Student: A lone tyrosine is the only aromatic residue at this site on the putative aminoacrylate peracid reductase RutC. What surrounds it, and how does the 63-residue minibinder sit there?

The target sequence is: MSQRTLISSGSPFEKTAGYSRAVVDGEFVHVSGTTGYDYSTMKMPEDVGAQVVNALETIKGALAEAGCSLLDVVRARYYVTDRNNVETVFAILGEYFGDIRPAATMVICDLIKDEMKVEIEVTARTV

The starting binder is: GRTMTKAEIYVRLKEVIKEEGVDMSDQDIASTRRKLSDLMDEYPDADLNDKLILALIAEQLAQ

Tutor: That tyrosine, Y96, belongs to a mostly nonpolar helical patch with target G49, A50, V53, A91 and I92. Its border is largely acidic, with D38, D47, E57, E87 and E95. The binder's first helix lies near A50, and its second near A91. All structures and outcomes here are predictions, with no measured affinities behind them. Each round compares one substitution with the parent, the best design so far.

Student: Where does the Q27V variant land relative to the parent?

Tutor: Far below it in the predictions. Binder Q27, on helix 2, rests against target A91, and with valine no reliable bound arrangement emerges. A shorter, beta-branched side chain may reach A91 poorly and suit the helix less well.

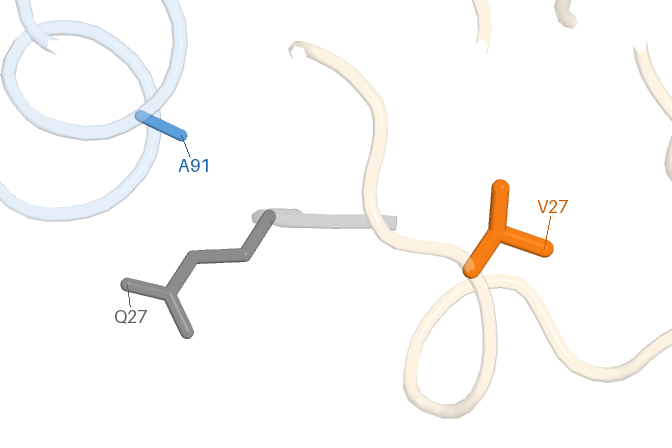
Q27V overlaid on the parent's pose near target A91, with the old side chain gray, the new one orange and the target residue blue. Dashes in these pictures mark polar contacts in a single prediction; the description keeps to bonds found in a majority of the models.

Student: Quick check on T5H: gain, loss, or wash?

Tutor: A predicted loss. Binder T5 sits in a loop and only grazes target D38 and N54. The histidine variant cannot be placed with confidence, and such faint original contacts do little to explain why.

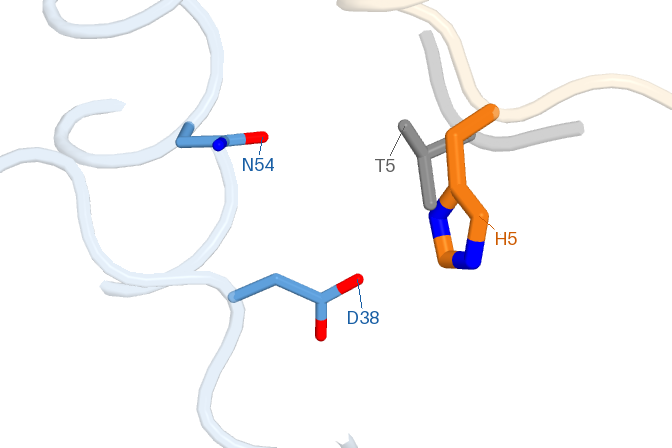
T5H beside target D38 and N54.

Student: How does A7K affect recognition of the target?

Tutor: Recognition is expected to suffer badly. Binder A7, on helix 1, tucks its methyl group against target A50 and V53. Lysine leaves the docking uncertain, probably because a long, charged side chain cannot fit that close nonpolar contact.

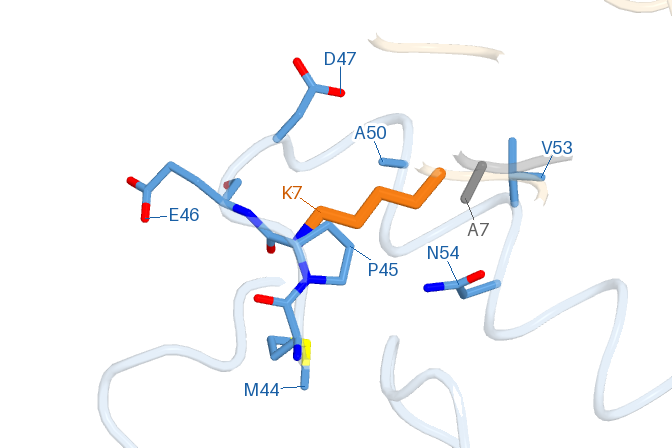
A7K overlaid on the parent's pose, with target residues including D47, A50, V53 and N54.

Student: What happens to binding if we go with R33E?

Tutor: Predicted binding gets much weaker. Binder R33, on helix 2, lies against target Y96, whereas the glutamate variant finds no convincing pose. Glutamate offers less surface to the ring, and its charge may be unwelcome near the acidic border.

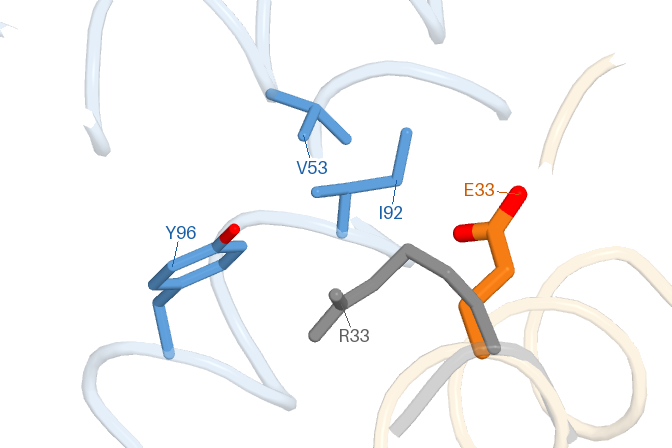
R33E overlaid on the parent's pose, with target V53, I92 and Y96.

Student: Does the Y10R variant lose or gain affinity?

Tutor: It loses a great deal of predicted affinity. Binder Y10, on helix 1, covers target G49, A50 and I92. With arginine the complex is no longer well defined, which suggests that this nonpolar surface suits a broad ring better than a flexible, charged chain.

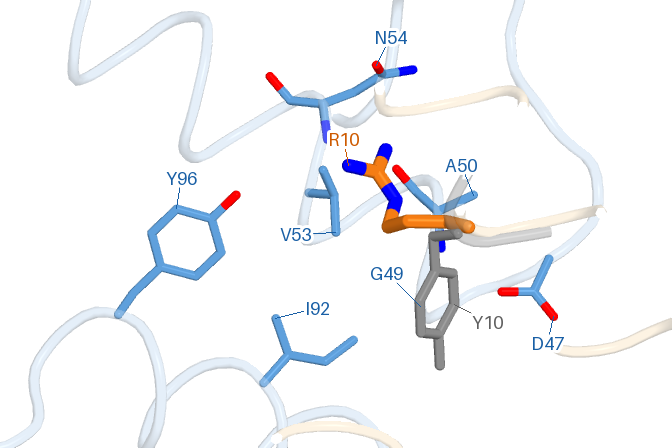
Y10R overlaid on the parent's pose, with target residues including G49, A50, V53 and I92.

Student: Is V11S bad news for binding?

Tutor: Yes, according to the predictions. Binder V11, on helix 1, only brushes target D47 and A50, yet the serine variant has no dependable placement. Losing nonpolar cover at the interface edge might matter, though these light contacts cannot settle it.

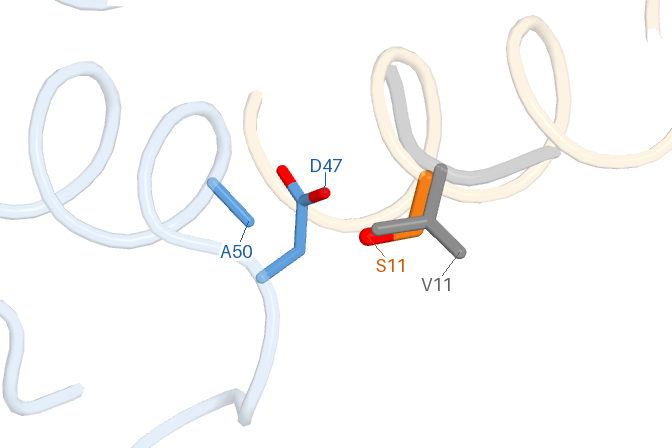
V11S near target D47 and A50.

Student: Where does S31R land relative to the parent?

Tutor: Far above it in the predictions, so it becomes the new parent. Binder S31, on helix 2, hardly reaches target E95, while arginine lies against it. Length and positive charge plausibly both suit that glutamate. Elsewhere, binder K6 gains a salt bridge to target E57, so the benefit may extend across both helices.

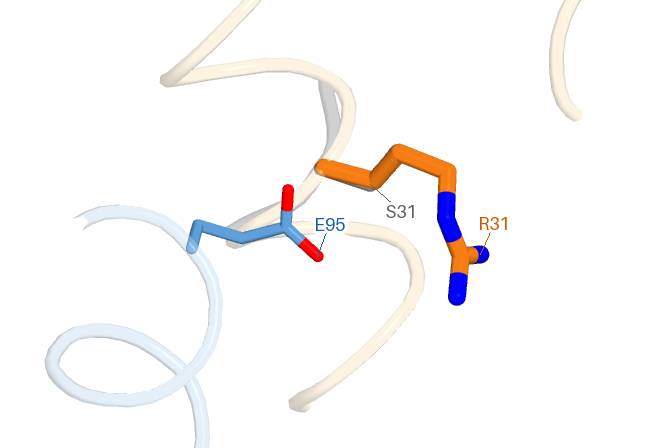
S31R beside target E95.

Student: And R31N: gain, loss, or wash?

Tutor: A computed loss, so R31 stays. Asparagine keeps no steady hold on the target and, like serine, is probably too short to engage E95. Binder R33 picks up a salt bridge to E95 but leaves target Y96. Binder A30 and R34 also lose their packing against target I92 and E95, respectively.

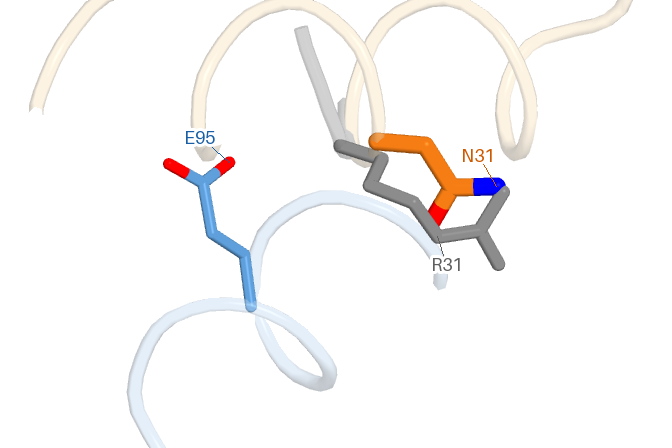
R31N with target E95.

Student: What does I17A do to recognition?

Tutor: Modelled recognition improves, and I17A is carried forward alongside S31R. Neither isoleucine nor alanine at this helix 1 position makes a lasting contact with the target, so the interface does not explain the gain. An effect on the binder's own packing is one possibility.

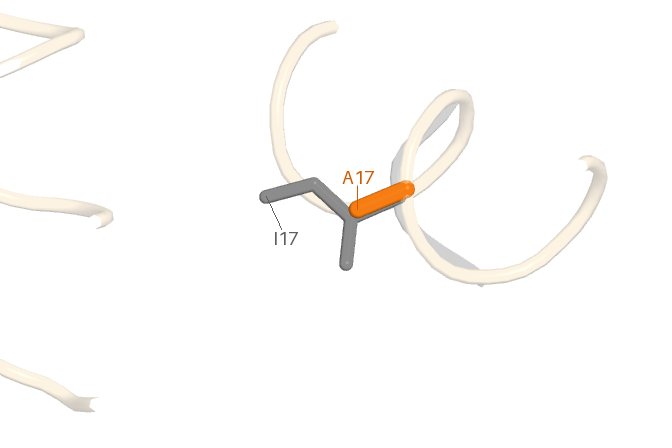
I17A, with no target residue close enough to be drawn.

Student: What happens to binding with A7I?

Tutor: It is predicted to get much weaker. The fit of binder A7 against target A50 and V53 gives way to an uncertain pose. Isoleucine is nonpolar, so charge alone cannot explain this position's sensitivity. Bulk, which it shares with lysine, is the likelier problem.

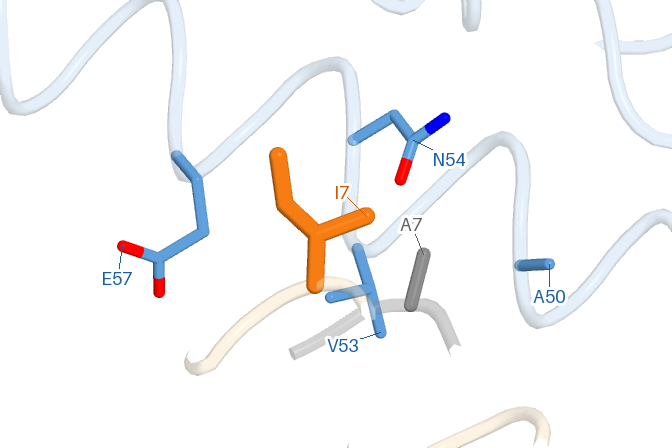
A7I among target A50, V53, N54 and E57.

Student: Does A30N gain or lose affinity against the parent?

Tutor: It loses predicted affinity by a wide margin. Binder A30, on helix 2, nestles against target A91 and I92. Asparagine keeps both and adds E95, but binder D26 loses its hydrogen bond and packing with target T88, and binder R31 stops packing against E95. The larger side chain may push the helix out of position.

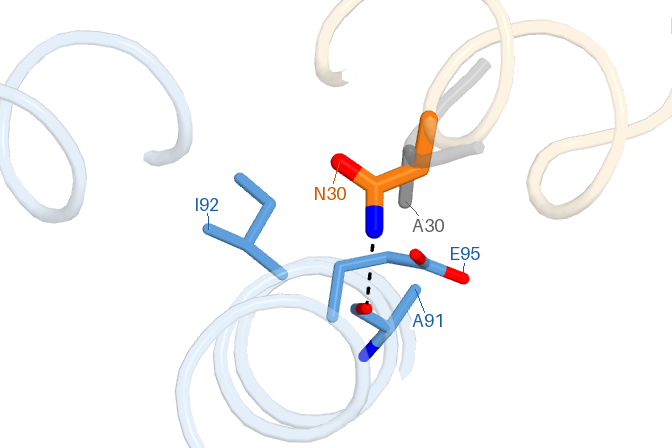
A30N beside target A91, I92 and E95.

Student: Is A30G bad news for binding?

Tutor: Yes, very bad news in the predictions. Glycine gives up target A91 and I92 and only skims E95. Binder D26 again lets go of target T88, and binder R31 loses a salt bridge to E95, although binder V11 gains contact with target D47. The alanine methyl probably seats the helix, which glycine may also make floppier.

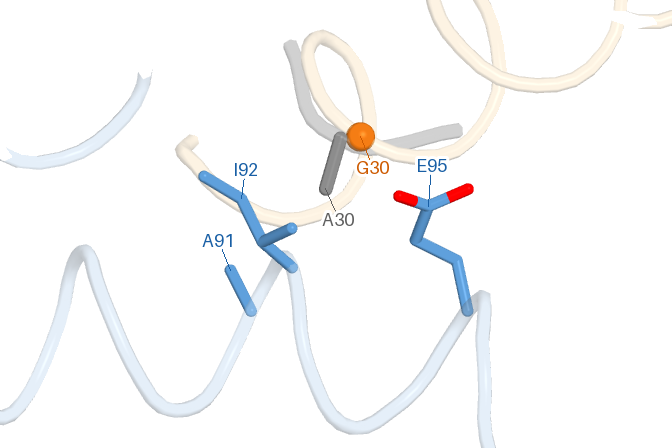
A30G with target A91, I92 and E95.

Student: Where does the A7L variant fall relative to the parent?

Tutor: Far below it, as computed. Where binder A7 meets target A50 and V53, leucine yields no trustworthy arrangement. Leucine is normally comfortable in helices, which again points to a lack of room.

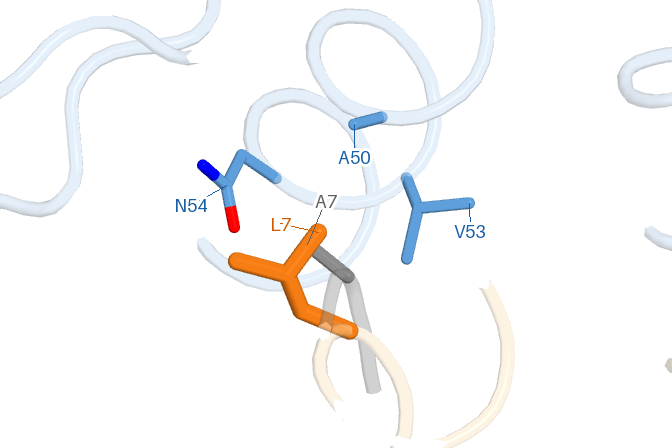
A7L near target A50, V53 and N54.

Student: Quick check on R33F: gain, loss, or wash?

Tutor: A predicted gain, and R33F joins S31R and I17A in the parent. Binder R33 both packs against and hydrogen-bonds to target Y96. Phenylalanine gives up the hydrogen bond but keeps the packing and also reaches target V53, while binder D26 gains contact with target E87. An aromatic ring seems to match this nonpolar corner better than a charged chain does.

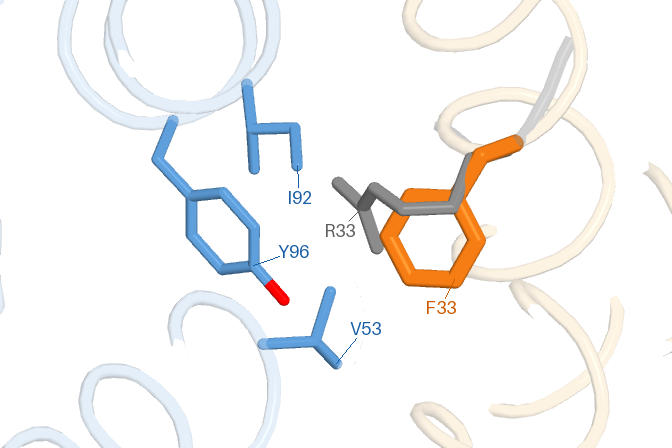
R33F among target V53, I92 and Y96.

Student: How does Y10F affect recognition?

Tutor: Predicted recognition looks essentially the same, so the parent keeps Y10. Tyrosine here contacts target G49, A50, V53 and I92, and phenylalanine retains all but A50. Taken with Y10R, this suggests that the ring does the work and the hydroxyl adds little.

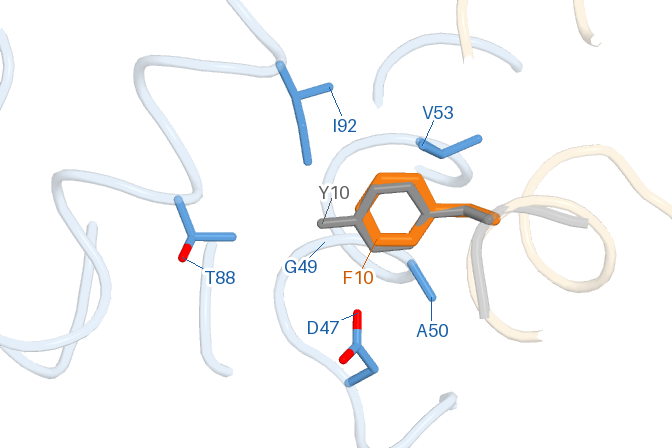
Y10F with target residues including G49, A50, V53 and I92.

Student: What happens if we go with F33G?

Tutor: Modelled binding gets weaker. Glycine loses the ring's contacts with target V53 and Y96. Binder R34 moves onto Y96, trades its salt bridge with target E95 for a hydrogen bond to that residue's backbone, and comes near the positive target K60. Binder D26 loses its packing on target E87 and its bond to the T88 backbone. R34 may partly stand in for the missing ring, but the parent keeps F33.

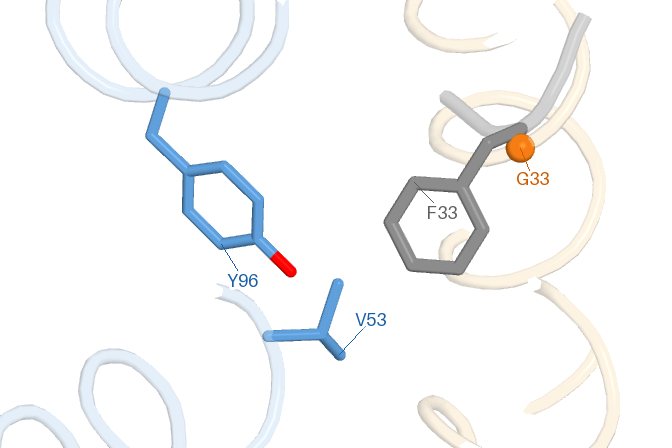
F33G beside target V53 and Y96.

Student: Does the A30R variant lose or gain affinity?

Tutor: Its expected affinity drops sharply. Arginine packs against target E95 and forms a salt bridge with it, but abandons alanine's contacts with A91 and I92. Binder D26 also loses its packing and both hydrogen bonds with target T88. A new charge pair apparently cannot make up for unseating the helix.

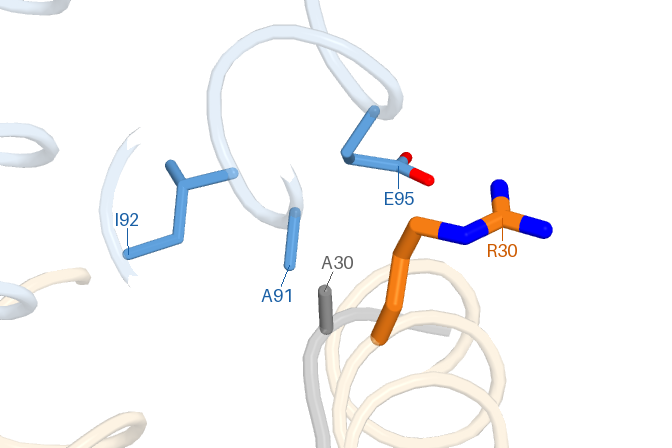
A30R near target A91, I92 and E95.

Student: With F33 now in the parent, is A7L bad news for binding?

Tutor: Yes, it is again predicted to be far worse. This time leucine can be placed, touching target P45, A50 and N54 but missing V53, which alanine reaches. Binder K14 gains packing against target D47, and binder R34 a salt bridge to target D99. The extra contacts may reflect a binder shifted to make room for leucine, at a cost to the overall fit.

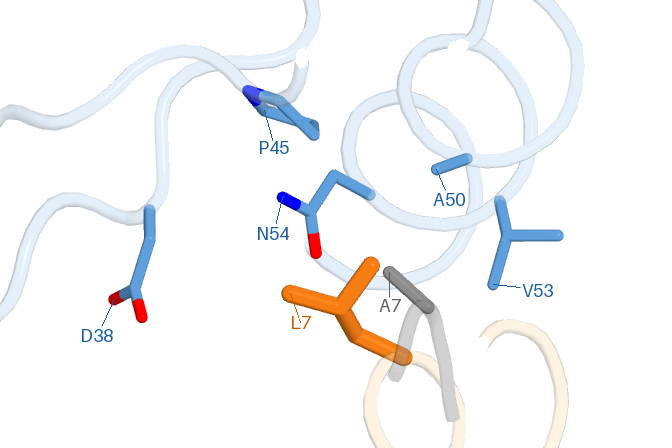
A7L among target D38, P45, A50, V53 and N54.

Student: Which design comes out best overall?

Tutor: The one carrying I17A, S31R and R33F. It is predicted to bind far better than the starting design, and its interface is modelled with confidence.

Its sequence is: GRTMTKAEIYVRLKEVAKEEGVDMSDQDIARTFRKLSDLMDEYPDADLNDKLILALIAEQLAQ

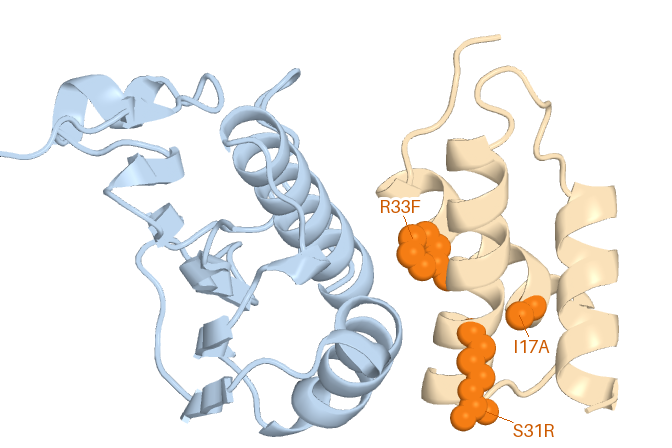
The whole final complex, with the target pale blue, the binder pale orange and the side chains that differ from the start as orange spheres.

Student: So what does this target want from a binder?

Tutor: The predictions favor two closely seated helices, each offering an alanine and an aromatic ring to the nonpolar patch. On helix 1, binder A7 fits against target A50 and V53, while tyrosine or phenylalanine at position 10 covers target G49, V53 and I92. On helix 2, binder A30 fits against target A91 and I92, while F33 spans target V53 and Y96.

At the acidic border they favor long, positive side chains, most clearly binder R31 beside target E95. Binder K6, K14 and R34 form salt bridges with target E57, D47 and E95, respectively, and binder D26 hydrogen-bonds to target T88, though no round varies those four binder residues. Away from the interface, alanine is preferred to isoleucine at binder position 17.

On the binder, the predictions argue against bulk at position 7, anything larger or smaller than alanine at 30, arginine at 10, short polar residues at 31, and glutamate or glycine at 33. T5, V11 and Q27 each fare better than the one alternative tried. Above all, they favor keeping the close nonpolar fit in the middle and placing positive charge around its edge.